# Side-chain replacements in a minibinder for a Sulfurimonas Arc-like protein

A binder for the Arc-like DNA binding domain-containing protein of Sulfurimonas sp. faces a chemically mixed site. Its helices and loops place aromatic and aliphatic side chains beside charged groups and backbone hydrogen-bonding partners, so a binder must cover nonpolar surface while satisfying the polar groups nearby. The structures and the direction of every binding change come from computation, and none is confirmed by experiment.

Target sequence: MNRKKIIATVKSQEEEKVPFSLKLPASLKEDIQSLAEKESVSMNSLIVVTLQSLINDDCGNELNKTKSFLVDYRDYLYHQLTGFYPTDPDEAIMKDTMKSKINALNSLLEDDK

Starting binder, 76 residues: GSSSKTERIKRIRAEFKAGDDQLMPVALILLKEVKKNHDKSKFKKRKRIIKKLILQILSDEQKPKFDEAVEEIEKQ

Folding the sequences together gives this model.
Amino acid sequence: MNRKKIIATVKSQEEEKVPFSLKLPASLKEDIQSLAEKESVSMNSLIVVTLQSLINDDCGNELNKTKSFLVDYRDYLYHQLTGFYPTDPDEAIMKDTMKSKINALNSLLEDDK
Amino acid sequence: GSSSKTERIKRIRAEFKAGDDQLMPVALILLKEVKKNHDKSKFKKRKRIIKKLILQILSDEQKPKFDEAVEEIEKQ
């Protein structure tokens, strides 16, 4: 987590605030108070922006979760193809469908130039 | 009676539905990410692959909604 970016965001914060109660370990409270004083920001603003940054990293982590899903779905399909022996046309279509999905998922996961 | 192959086929069909239901929002996130990089040729390539994958699973009602969402991202 980038401390300089957090401090810059705190100084630009304009959103309306609502009351909230939080209990902190004493050493953590002291550390946050010291950082807030050093950077000339309120402790409350520092906590709010840090939590907002964590939520916003979830948007970046959303892309990572998205890629993880594609990998997991492709790997599941690969695993199902192992030992899959069609005995009727519906099962043959299912096998071909799994192969087609794997090819598309691989293409989505490739890092093109 | 019960058959391990019949249960395997049932599980695979359920996993297709679950996986395919997630592919549309996932595809849009991937397109938004490529769009941020300002690489038009990569965006066109990804759009082609995504449409091929997604059109296999979308209903006739869903296809125009997906196309509209893609065009909205492309305009950004």
């Amino acid at each position: 987590m980038n401390r300089k970016k957090i401090i810059a965001t705190v100084k630009s914060q304009e959103e309306e605030k609502v009351p909230f109660s939080l209990k902190l370990p004493a050493s953590l409270k002291e550390d946050i108070q010291s950082l807030a004083e050093k950077e000339s920001v309120s402790m409350n603003s520092l906590i709010v922006v840090t939590l907002q940054s964590l939520i916003n990293d979830d948007c970046g982590n959303e892309l990572n979760k998205t890629k993880s899903f594609l990998v997991d779905y492709r790997d599941y399909l690969y695993h199902q193809l192992t030992g899959f022996y069609p005995t009727d046309p519906d099962e043959a279509i299912m096998k071909d469908t799994m192969k087609s999905k794997i090819n598309a998922l691989n293409s989505l996961l490739e890092d093109d130039k | 009676g019960s058959s391990s192959k019949t249960e395997r086929i049932k599980r695979i069909r359920a996993e297709f539905k679950a996986g395919d239901d997630q592919l549309m929002p996932v595809a849009l996130i991937l397109l938004k990410e490529v769009k941020k990089n300002h690489d038009k040729s990569k965006f066109k390539k990804r759009k082609r692959i995504i449409k091929k994958l997604i059109l296999q699973i979308l209903s006739d009602e869903q296809k125009p909604k997906f196309d509209e969402a893609v065009e909205e991202i492309e305009k950004q």

Helix 1 of the binder runs along most of the site, and helix 2 meets target A104, S107 and L108. Every replacement is made in the binder, and each design is compared with the running best.

## The helix 2 contact

L53Q replaces a helix 2 leucine that lies against target A104. The predicted effect is positive, and this design becomes the running best. Q53 reaches target S107 as well as A104, while binder R46 gains a hydrogen bond to the backbone of target L108 and binder I54 meets that leucine's side chain. An amide may suit this partly polar patch, although the gain could also come from the repositioned neighbors.

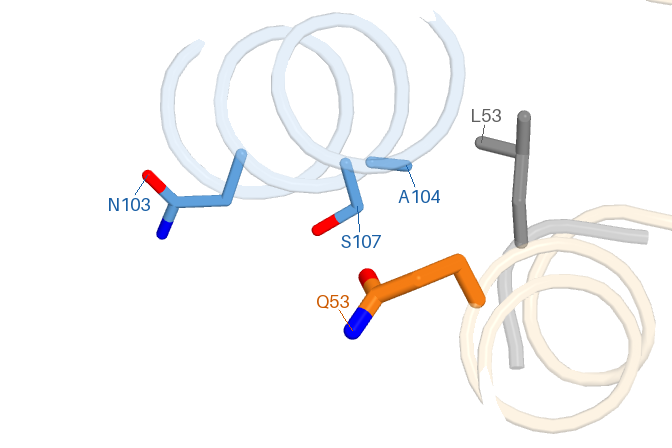
L53Q near target N103, A104 and S107, with the old binder laid onto the new pose, the old side chain gray, the new one orange and target residues blue. Here and below, any dashes link polar atoms that lie close in one sampled model; the description keeps to bonds found in a majority of the models.

## Along helix 1

F16Y adds a hydroxyl to a ring that contacts target L77, M94, T97, M98 and K101. The design scores below the running best and is dropped. Y16 meets target Y73, M94 and K101, with a backbone hydrogen bond involving Y73, but leaves L77, T97 and M98. The longer ring probably fits poorly against the nonpolar L77 and M98.

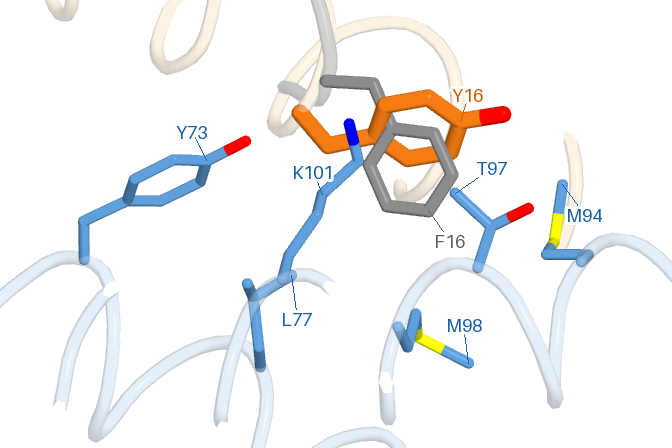
F16Y with target Y73, L77, M94, T97, M98 and K101.

K5F removes a lysine that forms a salt bridge with target E91 and hydrogen bonds to T87 and the Y85 backbone. The computed effect is strongly unfavorable, and K5 stays. No reliable bound arrangement emerges for the variant. Phenylalanine can supply none of these polar interactions, which suggests that they anchor this end of the helix.

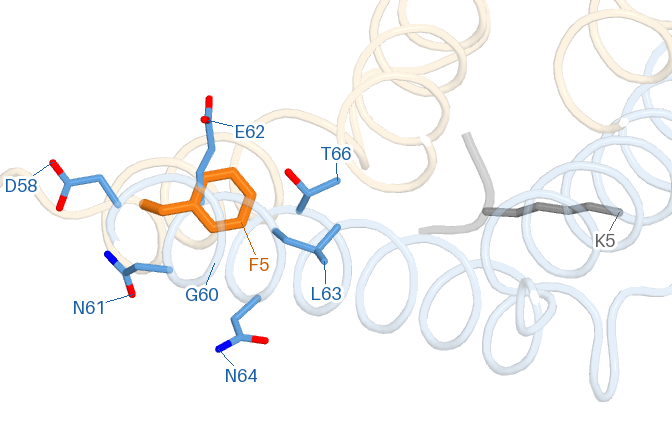
K5F, with the variant laid onto the earlier design's pose, shown with target D58, G60, N61, E62, L63, N64 and T66.

K36L changes a lysine with no persistent target contact at this stage. Predicted binding is essentially unchanged, and the replacement is not kept. Leucine finds no lasting partner either, so its added hydrophobicity apparently goes unused.

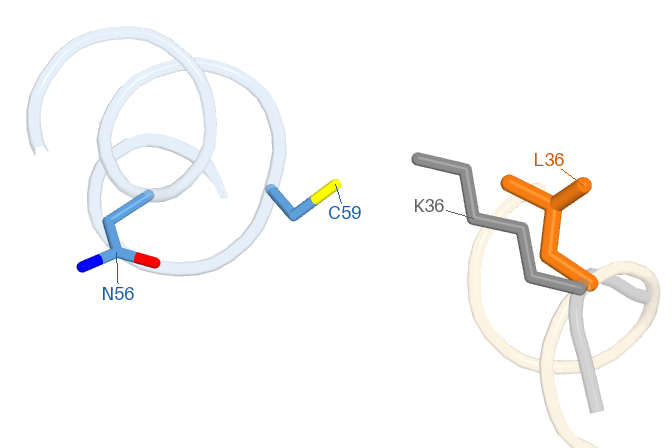
K36L near target N56 and C59.

V26A shortens a side chain resting on target T66, F69 and L70. The design is predicted to bind more tightly and becomes the running best. A26 retains F69 and L70, while binder I29 gains target L63 and T66, and binder L30 shifts from target T66 to K67. Removing the branched side chain may let the helices settle together more comfortably.

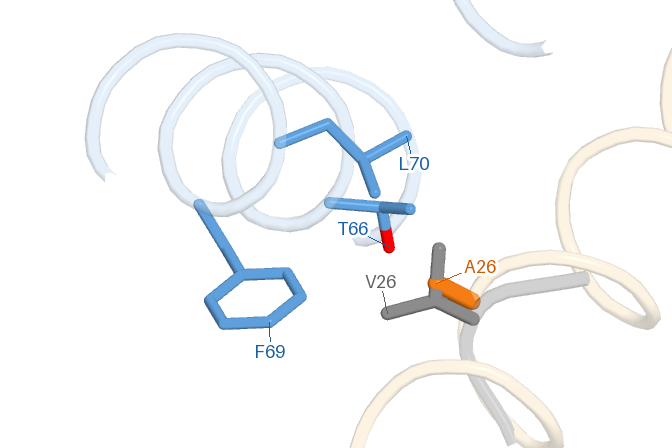
V26A with target T66, F69 and L70.

The next design combines F16Q, at the ring seated among target L77, M94, T97, M98 and K101, with I29V, which faces target E62, L63 and T66. The pair is computed to be favorable, and both replacements enter the running best. Q16 keeps L77, M98 and the backbone hydrogen bond involving Y73, and adds a hydrogen bond to K101; V29 keeps the isoleucine's partners. Unlike tyrosine, the flexible glutamine may satisfy K101 without giving up L77 and M98, but neither replacement can be credited alone.

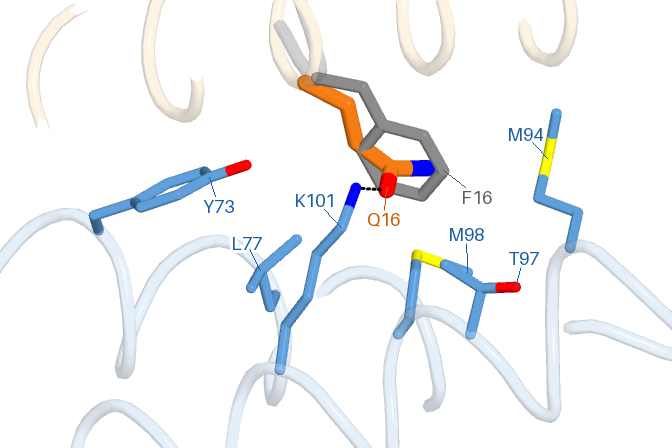
F16Q with target Y73, L77, M94, T97, M98 and K101, the old binder laid onto the new pose.

## Helix 2 and the binder's N-terminus

I54P places proline in helix 2, where isoleucine touches target L108. The predicted effect is negative, so I54 remains. Proline still meets L108, but binder K5 and R8 lose their hydrogen bonds to the backbone of target Y85 and Q80, and binder A26 leaves target F69. Proline lacks the amide hydrogen that a helix needs, and the resulting distortion may spread across the interface.

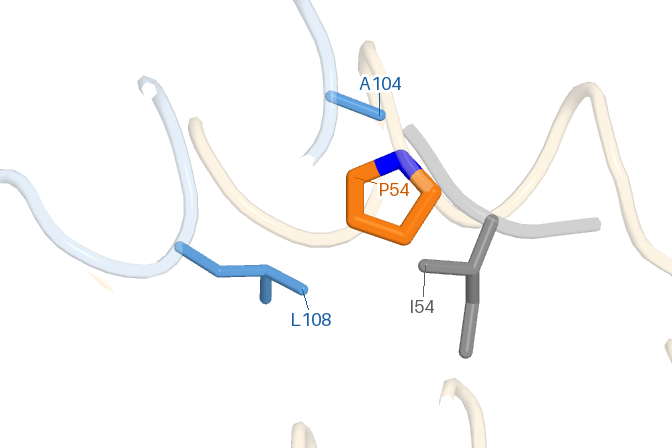
I54P with target A104 and L108.

T6S trims a helix 1 residue that has no stable target partner. The design scores level with the running best and is set aside. Serine also stays clear of the target, which plausibly explains the indifference.

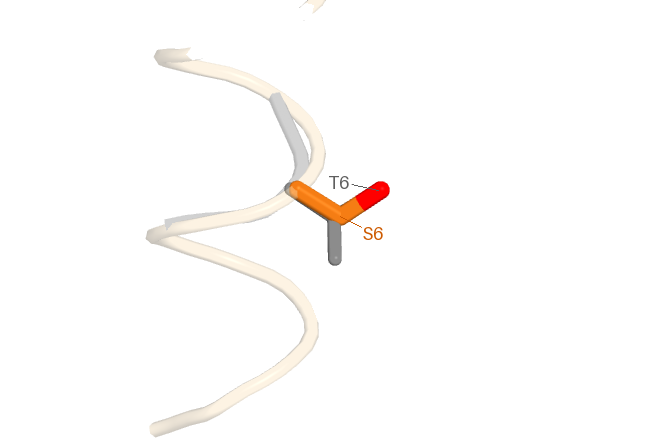
T6S, with no target residue close enough to be drawn.

S3P alters a helix 1 position without regular target contact, and the accompanying I57V shortens a helix 2 residue lying on target K101. This design is predicted to bind more weakly, and neither replacement is retained. P3 remains uninvolved, while V57 touches target S100, K101 and A104. These contacts do not explain the decline, which could stem from either replacement.

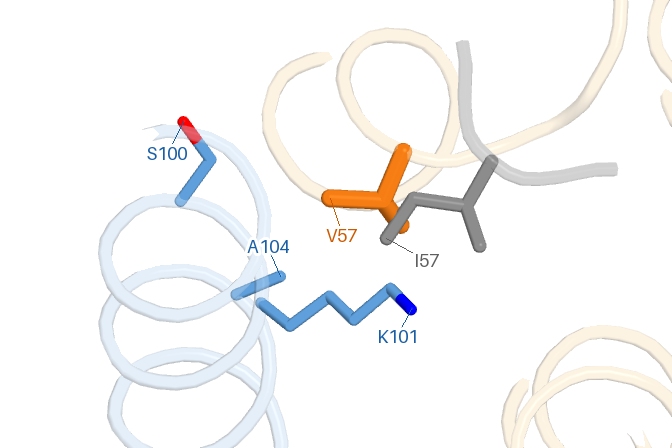
I57V with target S100, K101 and A104.

## The face toward target E62 to L70

Q22K introduces a positive charge where glutamine leans on target F69. The predicted effect is neutral, and Q22 stays. Lysine makes the same contact, probably because both side chains can lay methylene groups against the ring.

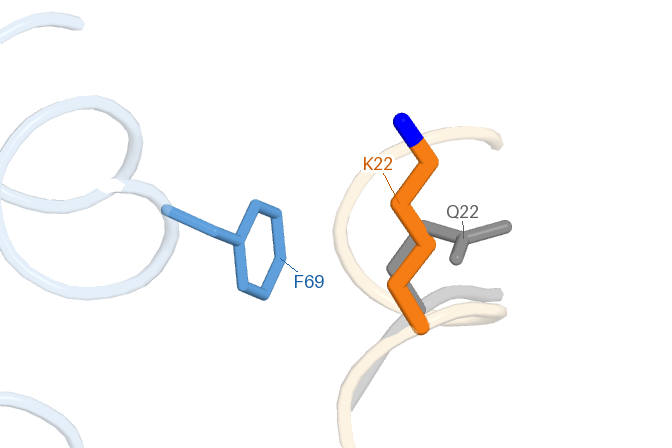
Q22K beside target F69.

V29T adds polarity against target E62, L63 and T66, and is paired with Q56K at a helix 2 position lacking a consistent partner. Together they leave computed binding about the same and are not adopted. T29 preserves its neighbors and hydrogen bonds to E62, while K56 only grazes target S100. The new bond may merely repay the cost of removing water from the hydroxyl.

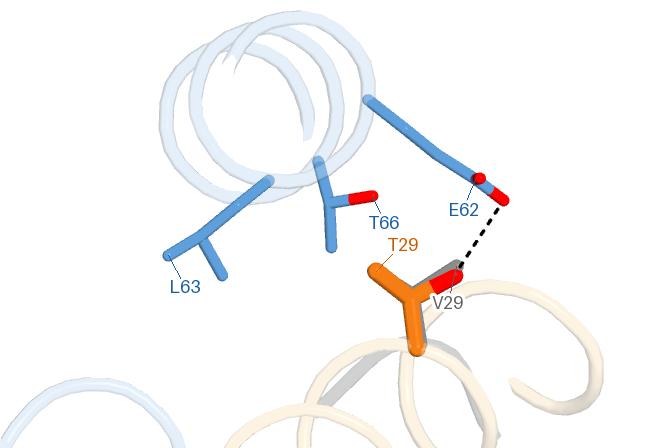
V29T with target E62, L63 and T66.

L30F enlarges a leucine that contacts target L108. The change is computed to be unfavorable and is discarded. The ring lies on target L63, T66, K67 and L70 instead of L108. Farther along, binder K5 and R8 lose their bonds to the backbone of target Y85 and Q80, and binder I12 leaves target F84. The added bulk may lever helix 1 out of position.

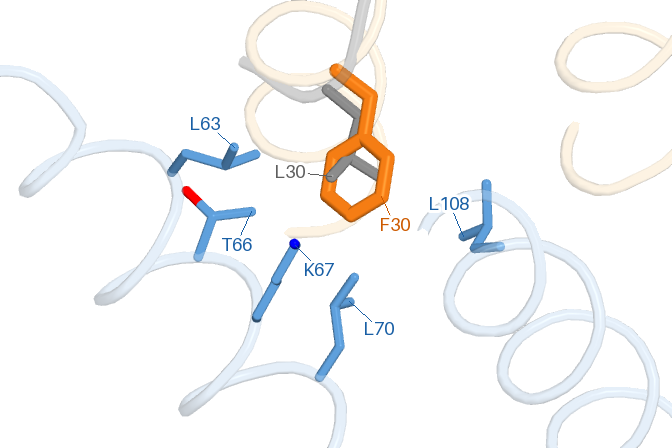
L30F with target L63, T66, K67, L70 and L108.

## Helix 1 and its adjoining loop

I12L moves the branch point of a side chain bordered by target Q80, F84 and M94. Predicted binding holds steady, and I12 is retained. Leucine has the same partners, so this patch appears to accept either aliphatic shape.

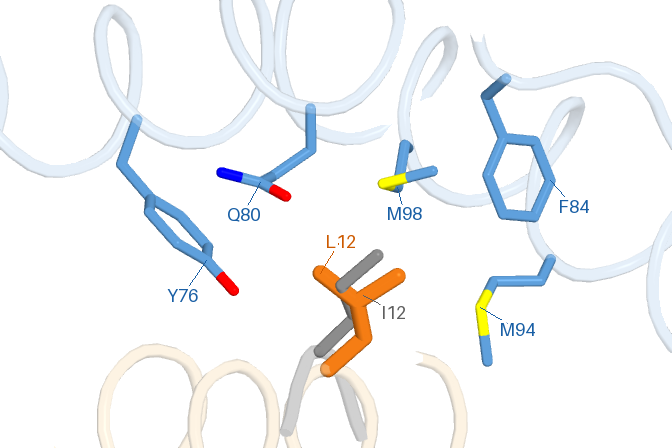
I12L with target Y76, Q80, F84, M94 and M98.

K36F replaces a lysine that, in the running best, now rests against target N56 and C59. The design scores about even and is not carried forward. Phenylalanine holds neither contact, suggesting that they contribute little.

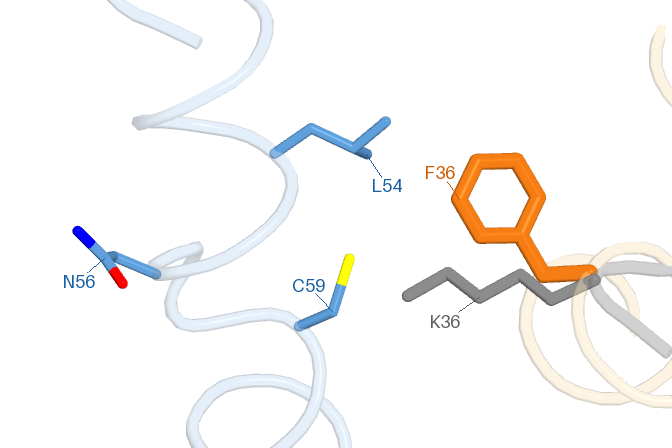
K36F near target L54, N56 and C59.

R13S and E15D shorten residues that touch target M94 and Y76, respectively. The combined predicted effect is negligible, and the running best stands. S13 barely reaches M94, while D15 stays on Y76 and hydrogen bonds to it. The replacements may offset each other, or both may be minor. Binder E15 also bonds to Y76 in several neutral and unfavorable designs, so that bond is a poor guide to outcome.

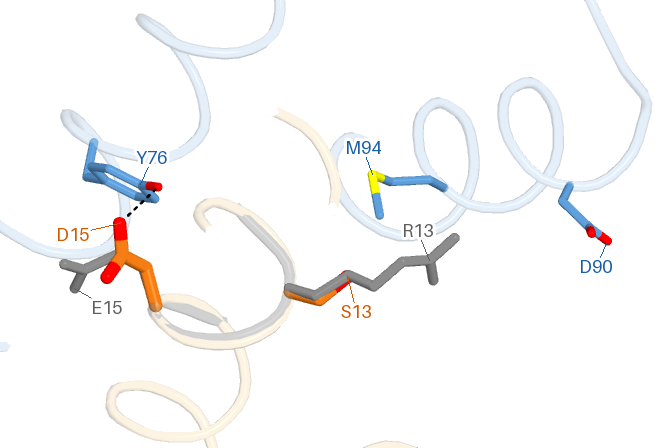
E15D and R13S with target Y76, D90 and M94.

H38Y changes a loop histidine with no sustained target contact. Computed binding shows no appreciable change, and H38 remains. Tyrosine only brushes target D112, probably too lightly to matter.

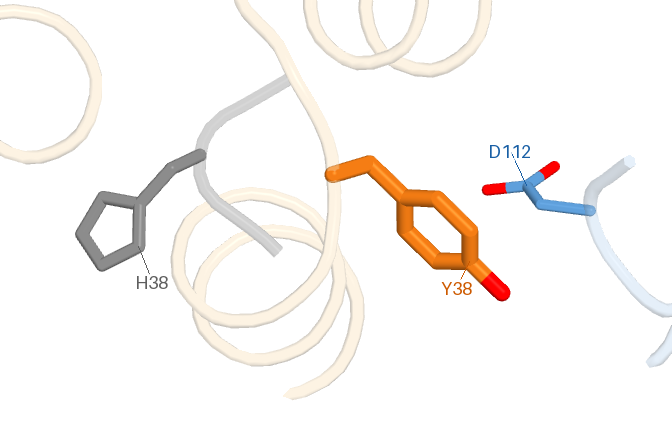
H38Y near target D112, with the old binder laid onto the new pose.

## What the target wants from a binder

The overall best carries F16Q, V26A, I29V and L53Q. It scores far above the starting binder, and its interface is modelled with confidence.

Final binder: GSSSKTERIKRIRAEQKAGDDQLMPAALVLLKEVKKNHDKSKFKKRKRIIKKQILQILSDEQKPKFDEAVEEIEKQ

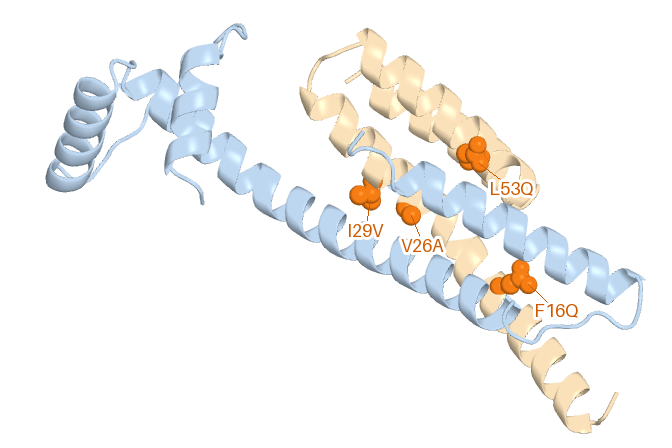
The whole final complex, with the target pale blue, the binder pale orange and side chains that differ from the start as orange spheres.

The predictions favor a polar anchor at the start of binder helix 1, with K5 engaging target Y85, T87 and E91, and R8 bonding to the backbone of target Q80 and T82. Aliphatic residues at binder positions 9 and 12 cover target F84 and M94. Position 16 appears to need a side chain that reaches target L77 and M98; glutamine does so while joining binder D20 in bonding to target K101.

Against target E62 to L70, the predictions favor compact residues: alanine at binder position 26 and valine at 29, the latter assessed only together with Q16. Binder L30, R46 and I54 gather around target L108, and glutamine is preferred to leucine at position 53, beside target A104 and S107.

The models argue against phenylalanine at binder positions 5 and 30, tyrosine at 16 and proline at 54, and against combining P3 with V57. The replacements tried at positions 6, 22, 36 and 38 make little predicted difference.